A binder for this site on a HotDog ACOT-type domain-containing protein had to satisfy several kinds of chemistry at once: backbone groups along a strand edge, hydrophobic side chains on a neighbouring helix, and polar and charged residues around both. Burying such a surface strips away water, so the polar groups that are covered generally need new partners.

Target sequence: MATSDDAETLTHRLILPRDGNHHGTLYAGVLLSLALEAAYAAAFRAAGLNANLVLKRVLDLRCFEPVPIGCVVEIRAREVHRARAQVVVALFGSPLGERASPWMDAIMQFVPVDESGRPEPLEGESAMVPSELPSPWSQLRERGIRLLAVRT

Starting minibinder, 63 residues: MKKKKLTEEEQEKKMKEFQRIHDEIEEFLKENGIDYKLRSVIDLEEDYESMEFEILYKNKKKQ

The two are predicted to dock like this:
């Protein structure tokens, strides 16, 4: 037992030539799609595996470097903040390997909705987000909270 | 542990690269029929592009 695997979603994708642009790097839309898959899974788990969630906003998608074709992208995502009617997930995508610097990170806001698409509160406030999170989650959480305060 | 002093040519190359990334994100959103509002900033000193976007949902009761 070495991880908080119930709190994190970990995904891997080999980047193929068909995923790339003519510069030999991953199309950013494909990278966003992979990030959304991981983030939604993390949000779904945080919401109790039975919530109907929609992506409301990407608060911050930061792209640091293009991803080369032929690499394996590792994406880690987890809930870092929750309010009555939202789940905030942070994630980062990095090379598979020791001490790799990320190519990107992101903070995404999901909203639980009813069958008509109207927001509804999450049932039961989650205690799954510790008051202290390790790096890089703590920095991503802090940034997400700040961005929510400014843009809400 | 990073080299911070980029030449003007290197900065221009990175700027074009980030602008391409931005364009690819917008293309993806448009190709998937997603309505959105987007803002972005490129920070060459910290070597990243930051994008914020909100997904605009239509009223599903419309016809």
């Amino acid at each position: 037992m070495a991880t908080s695997d119930d709190a994190e979603t970990l995904t891997h994708r080999l980047i193929l030539p068909r995923d790339g642009n003519h510069h030999g790097t991953l199309y950013a839309g494909v990278l966003l799609s992979l990030a959304l898959e991981a983030a939604y899974a993390a949000a779904f788990r945080a919401a109790g595996l039975n919530a109907n969630l929609v992506l409301k906003r990407v608060l911050d998608l930061r792209c640091f470097e293009p991803v080369p074709i032929g690499c394996v992208v590792e994406i880690r995502a987890r809930e870092v903040h929750r309010a009555r009617a939202q789940v905030v997930v942070a994630l980062f995508g990095s090379p598979l390997g020791e001490r790799a610097s990320p190519w990107m990170d992101a903070i995404m806001q999901f909203v639980p909705v009813d069958e008509s698409g109207r927001p509804e509160p999450l049932e039961g406030e989650s205690a799954m987000v510790p008051s202290e999170l390790p790096s890089p989650w703590s920095q991503l959480r802090e940034r997400g909270i700040r961005l929510l305060a400014v843009r809400t | 542990m990073k080299k911070k002093k980029l030449t003007e040519e290197e900065q221009e190359k990175k700027m074009k690269e980030f602008q391409r990334i931005h364009d690819e994100i917008e293309e993806f959103l448009k190709e998937n029929g997603i309505d959105y509002k987007l803002r972005s900033v490129i920070d060459l000193e910290e070597d990243y592009e930051s994008m914020e976007f909100e997904i605009l949902y239509k009223n599903k009761k419309k016809q």

The binder met this surface mainly with its first helix and second strand. All structures and binding outcomes described here were computed, not measured. Each candidate was built on the running best and compared with it, and only improvements were carried forward.

## Candidate 1: E24F

E24F was predicted to weaken binding greatly. In the binder's helix, Glu24 had hydrogen-bonded to the target's Asn21 and Ala28 backbone while resting against Tyr27 and Ala28. A phenyl ring can replace neither bond, which may explain the loss, although the variant could not be placed reliably on the target.

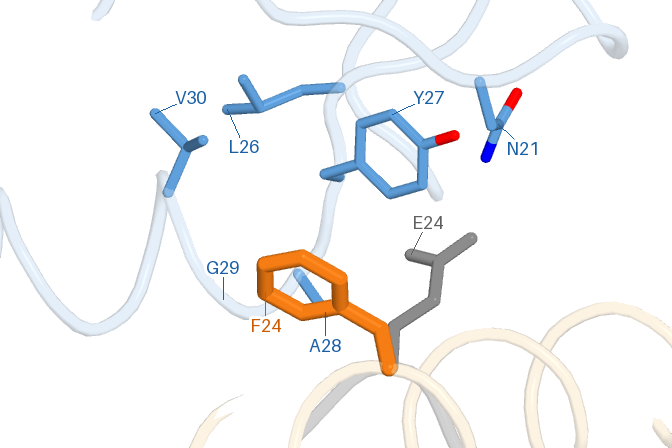
E24F laid onto the earlier pose near target Asn21, Tyr27 and Ala28, with the old side chain gray, the new one orange and target residues blue. These views use one predicted model apiece and draw its polar contacts as dashes; the text follows the consensus of the predictions, so the two can differ.

## Candidate 2: L29V

With L29V, predicted affinity fell sharply. The binder's Leu29 had only grazed target Leu32, and valine made no lasting target contact. So small a difference hardly explained the result. The shorter, branched valine may have supported the binder's own helix less well.

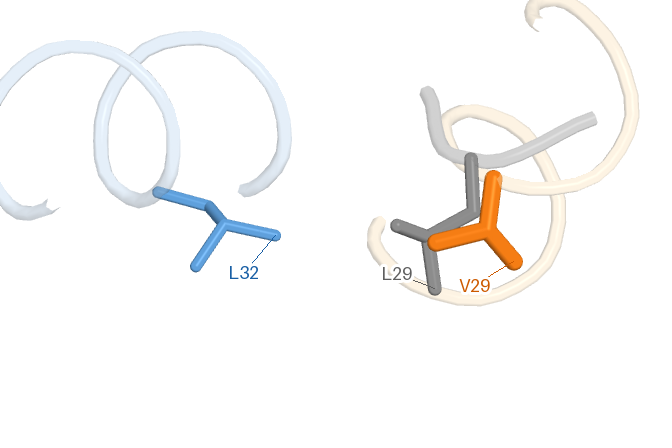
L29V beside target Leu32.

## Candidate 3: L29F and R39K

Together, L29F and R39K were predicted to weaken binding. The binder's Phe29 reached target Leu32, but its Phe53 lost contact with that same residue, suggesting competition for space. On the binder's first strand, Lys39 kept a positive charge near target Arg151, as arginine had. Neither change could be blamed separately.

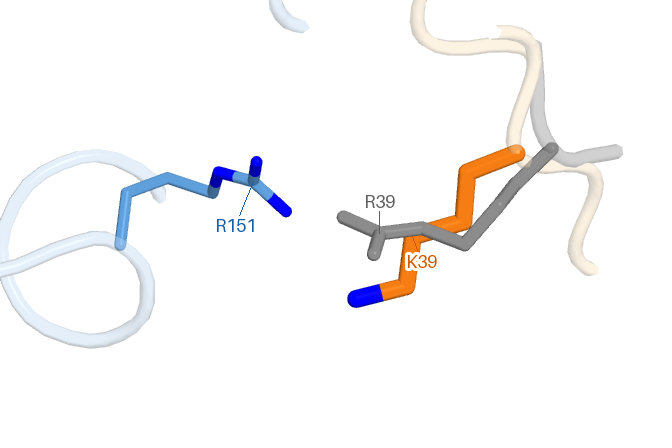
R39K beside target Arg151.

## Candidate 4: E49W

E49W left predicted affinity about the same. On the binder's second strand, Glu49 had skimmed target Leu61, Arg62 and Cys63. Tryptophan settled against Cys63, and the two backbones formed a hydrogen bond, yet this closer association brought no clear benefit. The starting design remained the running best.

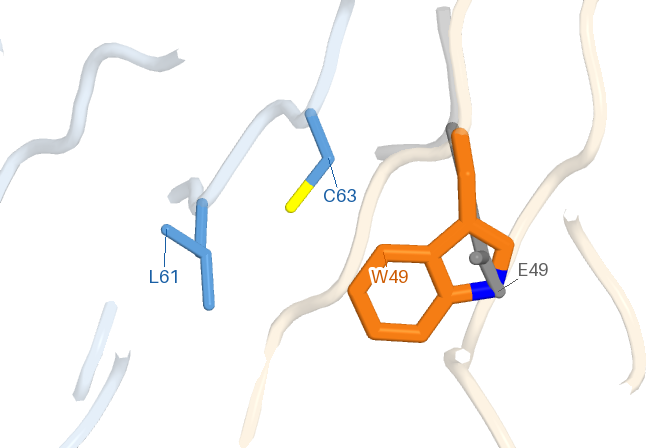
E49W with target Leu61 and Cys63.

## Candidate 5: Y48I and F53I

The pair Y48I and F53I was predicted to strengthen binding, and both entered the running best. Binder position 48 gave up its contact with target Phe64. Position 53 lost target Leu32 but kept its packing and backbone hydrogen bond with Val58. These losses did not explain a gain. Isoleucine favors an extended backbone and may have steadied the binder's strand, though the two contributions could not be separated.

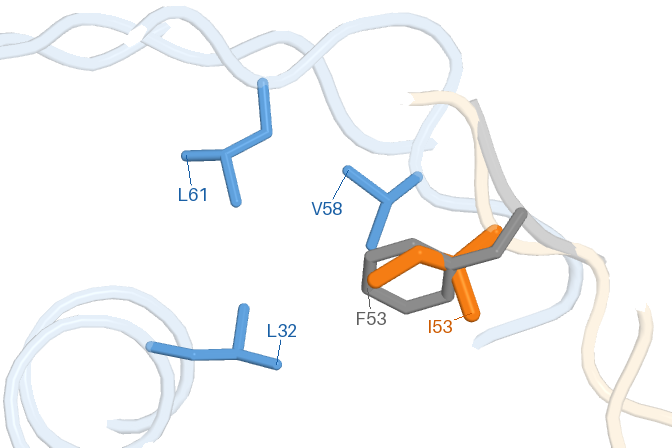
F53I among target Leu32, Val58 and Leu61.

## Candidate 6: E49I

Predicted affinity rose with E49I, which was carried forward. Where glutamate had brushed target Arg62 and Cys63, isoleucine lay against Cys63 and paired with its backbone. The binder's Ile48 and Met51 also gained contacts with target Phe64 and Leu61, respectively, although its Ser50 lost a hydrogen bond to target Asp60 and its Glu52 drew away from Leu59.

Tryptophan had made the same Cys63 contacts without benefit. Isoleucine may have fitted the strand better, but the two were tested in different backgrounds.

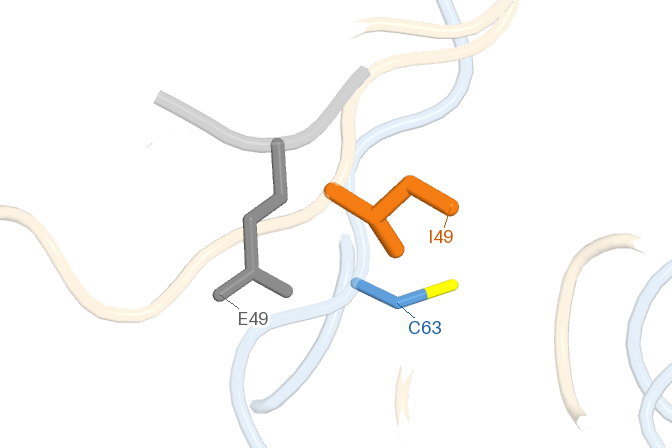
E49I beside target Cys63.

## Candidate 7: S50G and E52W

Combining S50G with E52W lowered predicted affinity. The binder's Glu52 had formed salt bridges with target Arg57 and Arg151, whereas tryptophan merely lay against them. Gly50, like serine, scarcely met the target. Some packing was gained elsewhere, but binder Ile49 lost its backbone bond to target Cys63, and binder Met51 lost contact with Leu61. Glycine's flexibility, tryptophan's bulk or both may have disturbed the strand pairing.

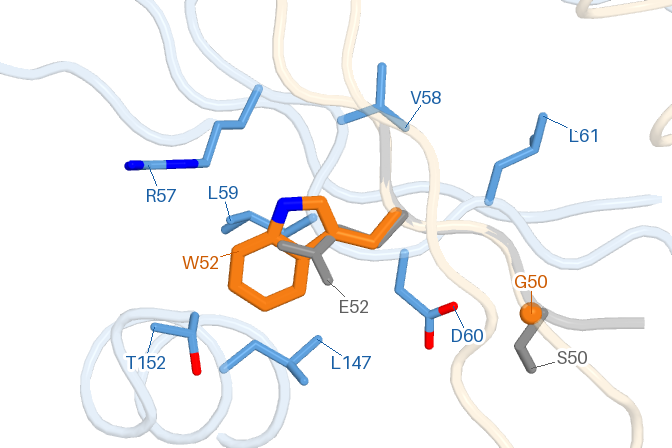
S50G and E52W along the target strand from Arg57 to Leu61.

## Candidate 8: E54D

E54D made little difference to predicted affinity. The binder's Glu54 had packed against target Arg57 and formed a salt bridge with it. The shorter aspartate bridged both Arg57 and Arg151, while binder Glu52 let go of Arg57. The charge pairs seemed to have been redistributed with no net gain.

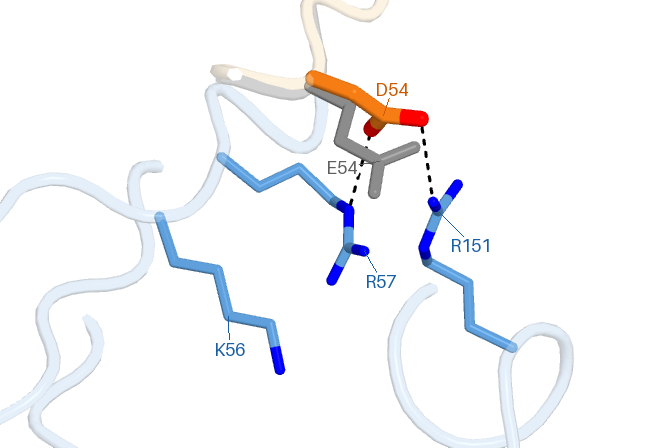
E54D with target Lys56, Arg57 and Arg151.

## Candidate 9: E52S

After E52S, predicted affinity was essentially unchanged. Serine only grazed target Val58 and Leu59, abandoning the salt bridges to Arg57 and Arg151, and binder Glu54 lost its bridge to Arg57 too. These pairs apparently contributed little overall, perhaps because charged groups must shed water to form them.

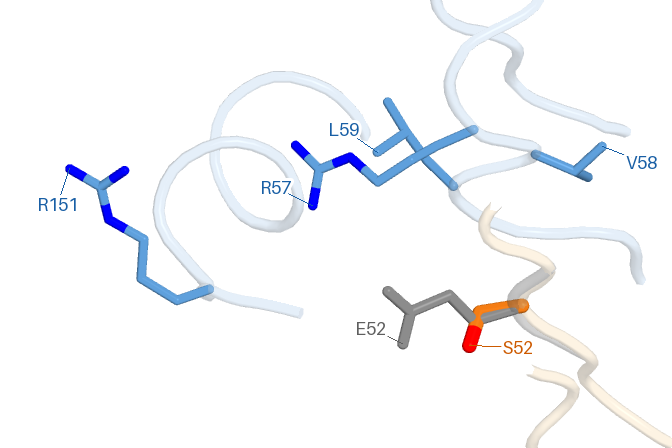
E52S near target Arg57, Val58, Leu59 and Arg151.

## Candidate 10: E24Y

E24Y was predicted to weaken binding. Tyrosine still touched target Tyr27 and Ala28, but the hydrogen bonds from position 24 to those residues and Asn21 disappeared. Nearby, binder Arg20 lost contact with target His23, and binder Glu27 lost a hydrogen bond to target Tyr27. A hydroxyl on a large ring seemed a poor substitute for the carboxylate.

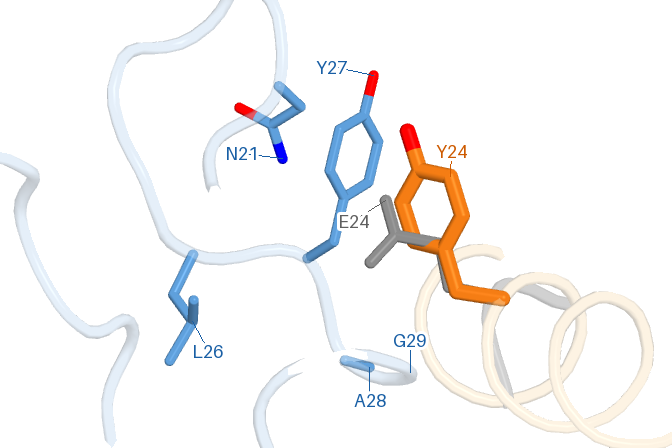
E24Y near target Asn21, Tyr27 and Ala28.

## Candidate 11: E52L

Predicted affinity fell steeply with E52L. Leucine removed the charge that had paired with target Arg57 and Arg151, and no dependable bound arrangement emerged. Because serine had been tolerated, lost salt bridges alone were an unlikely cause. More plausibly, a sizeable nonpolar group was unsuited to these charged surroundings.

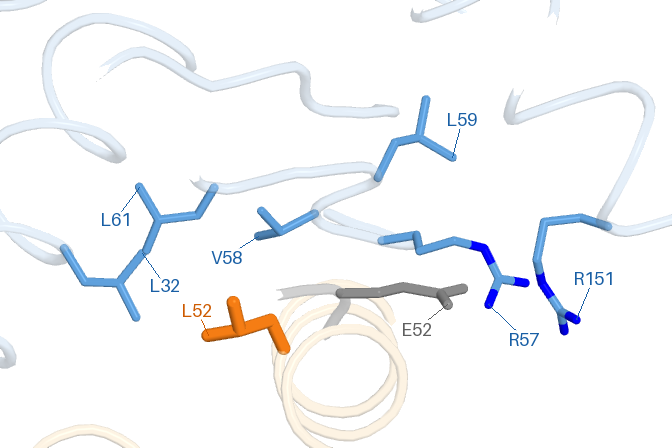
E52L laid onto the earlier pose near target Arg57, Leu59 and Arg151.

## Candidate 12: K60L

K60L had no appreciable effect on predicted binding. In a binder loop, Lys60 had lacked a consistent target partner. Leucine reached target Pro119, and binder Glu54 gained a salt bridge to target Lys56. These additions toward the rim of the interface appeared to count for little, and lysine was retained.

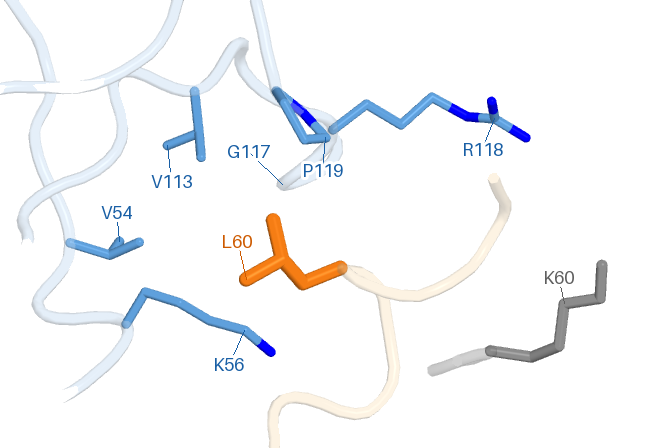
K60L near target Val54, Lys56 and Pro119, with the old binder laid onto the new pose.

## Candidate 13: I53D

A large fall in predicted affinity followed I53D. The binder's Ile53 had both packed against target Val58 and hydrogen-bonded to its backbone. The variant gave no trustworthy complex to inspect, but aspartate is a poor strand former and would probably have placed a charge against a hydrophobic surface.

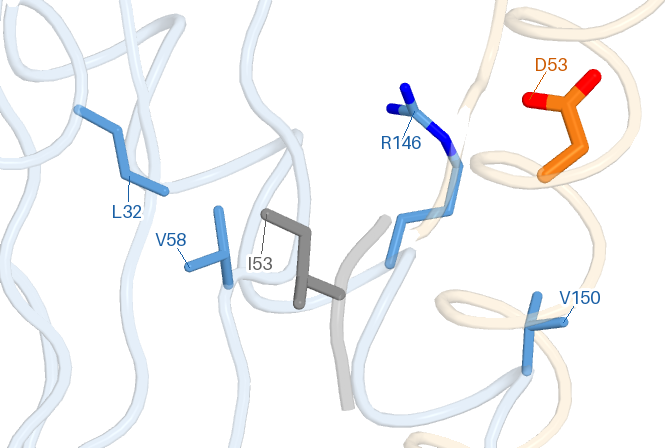
I53D laid onto the earlier pose near target Leu32, Val58, Arg146 and Val150.

## Candidate 14: D47Q

D47Q was predicted to strengthen binding and joined the running best. Glutamine, like aspartate at this strand position, only skimmed target Cys63 and Phe64. The new contacts arose elsewhere: binder Lys14 gained a hydrogen bond to the target's Phe64 backbone and a salt bridge with Glu65, while binder Ile48 met target Arg62. The benefit was therefore probably indirect. Removing a negative charge may have freed Lys14 to engage the target.

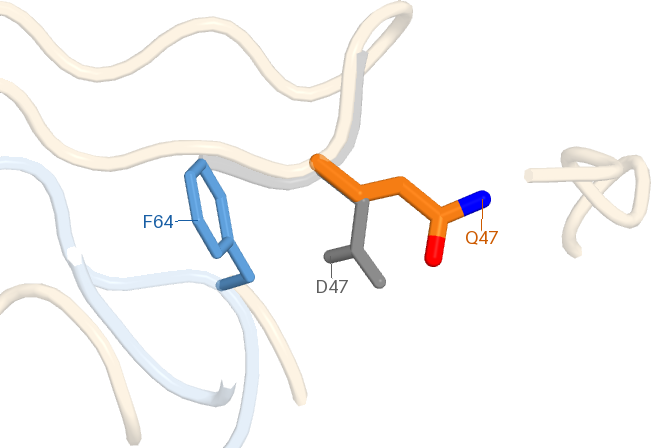
D47Q beside target Phe64.

## Candidate 15: E17F

With E17F, predicted affinity held roughly level. On the binder's helix, Glu17 had rested on target Pro66, and phenylalanine covered Glu65 as well. Meanwhile, binder Phe28 exchanged target Ser33 for Tyr27, and binder Ile48 lost target Arg62. The gains and losses may have cancelled.

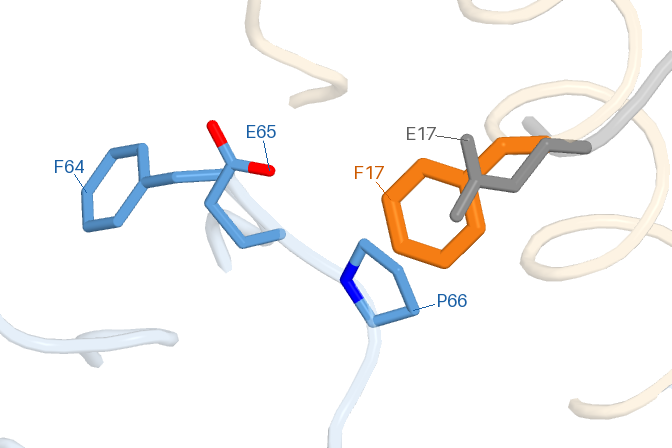
E17F with target Phe64, Glu65 and Pro66.

## Candidate 16: I49L and E52D

I49L and E52D together were predicted to leave binding much as it was. The binder's Leu49 preserved the packing and backbone bond with target Cys63, and its Asp52 kept the salt bridges to target Arg57 and Arg151. Binder Glu17 came near the like-charged target Glu65, but the conserved chemistry along the strand seemed sufficient.

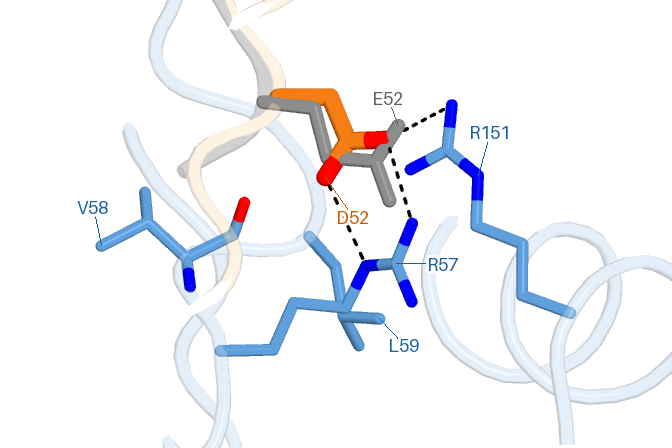
E52D near target Arg57, Val58, Leu59 and Arg151.

## Candidate 17: E24I

E24I was predicted to weaken binding severely. Isoleucine stayed against target Tyr27 and Ala28 but could not reproduce glutamate's hydrogen bonds to Asn21 and the Ala28 backbone. Along the binder's helix, Lys14 lost target Phe64 and Glu65, and Arg20 lost target His23. Taken with the aromatic replacements, this suggested that Glu24 positioned the helix through its polar contacts.

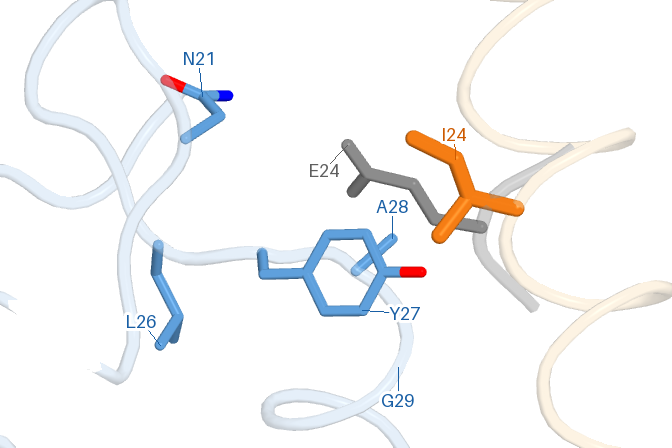
E24I near target Asn21, Tyr27 and Ala28.

## Candidate 18: I25V and E52Q

Predicted affinity barely moved with I25V and E52Q, and neither was kept. In the binder's helix, the smaller Val25 retained target Ala28 but no longer reached Leu32. Binder Gln52 traded the arginine salt bridges for a hydrogen bond to target Asp60. The binder also lost the bond from Lys14 to target Phe64 and the bridge from Glu54 to target Arg57. As with serine, a neutral polar residue seemed acceptable at position 52.

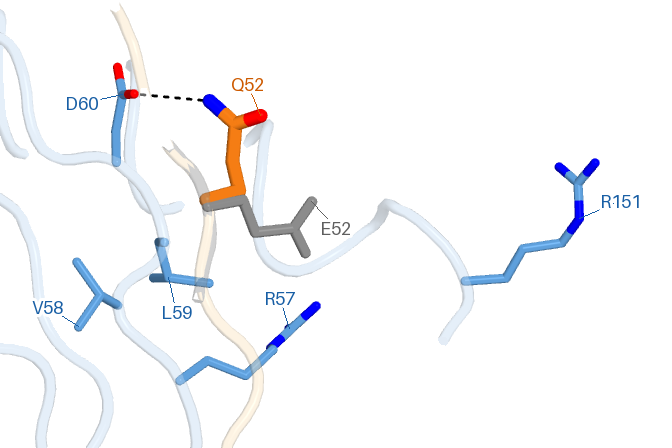
E52Q near target Arg57, Asp60 and Arg151.

## The overall best design

Candidate 14 was the best overall, carrying D47Q, Y48I, E49I and F53I. Its predicted affinity was far higher than that of the starting design, and its interface was modelled with confidence.

Final sequence: MKKKKLTEEEQEKKMKEFQRIHDEIEEFLKENGIDYKLRSVIDLEEQIISMEIEILYKNKKKQ

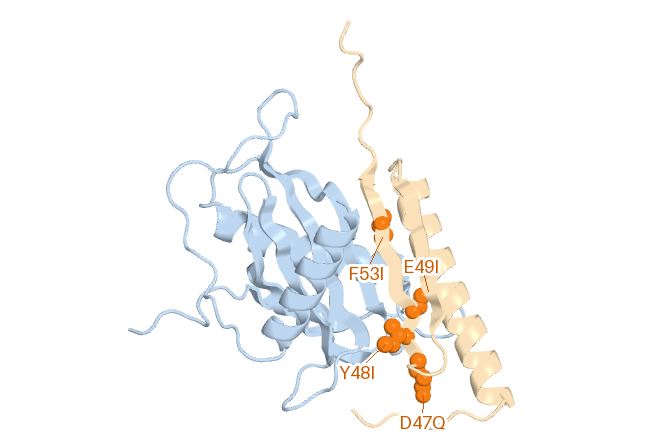
The final complex, with the target pale blue, the binder pale orange and side chains that differ from the start as orange spheres.

The predictions favored a binder strand whose positions 49, 51, 53 and 55 paired with the backbone of target Cys63, Leu61, Val58 and Lys56. Hydrophobic side chains suited these positions: isoleucine or leucine at 49, methionine at 51 and isoleucine at 53 and 55, though 51 and 55 were never varied. Between them, positions 52 and 54 faced the target's arginines. Either acid served at both, and neutral polar residues also served at 52. Glutamine was preferred to aspartate at 47.

On the binder's helix, the predictions favored Glu24 as a hydrogen-bonding partner for target Asn21 and Ala28. The binder's Ile21, Ile25 and Phe28 covered the nearby hydrophobic surface, its Lys14 paired with target Glu65, and its Leu29 was best left in place. The changes to avoid were aromatic or aliphatic replacements at 24, valine at 29, a bulky hydrophobic group at 52 and a negative charge at 53.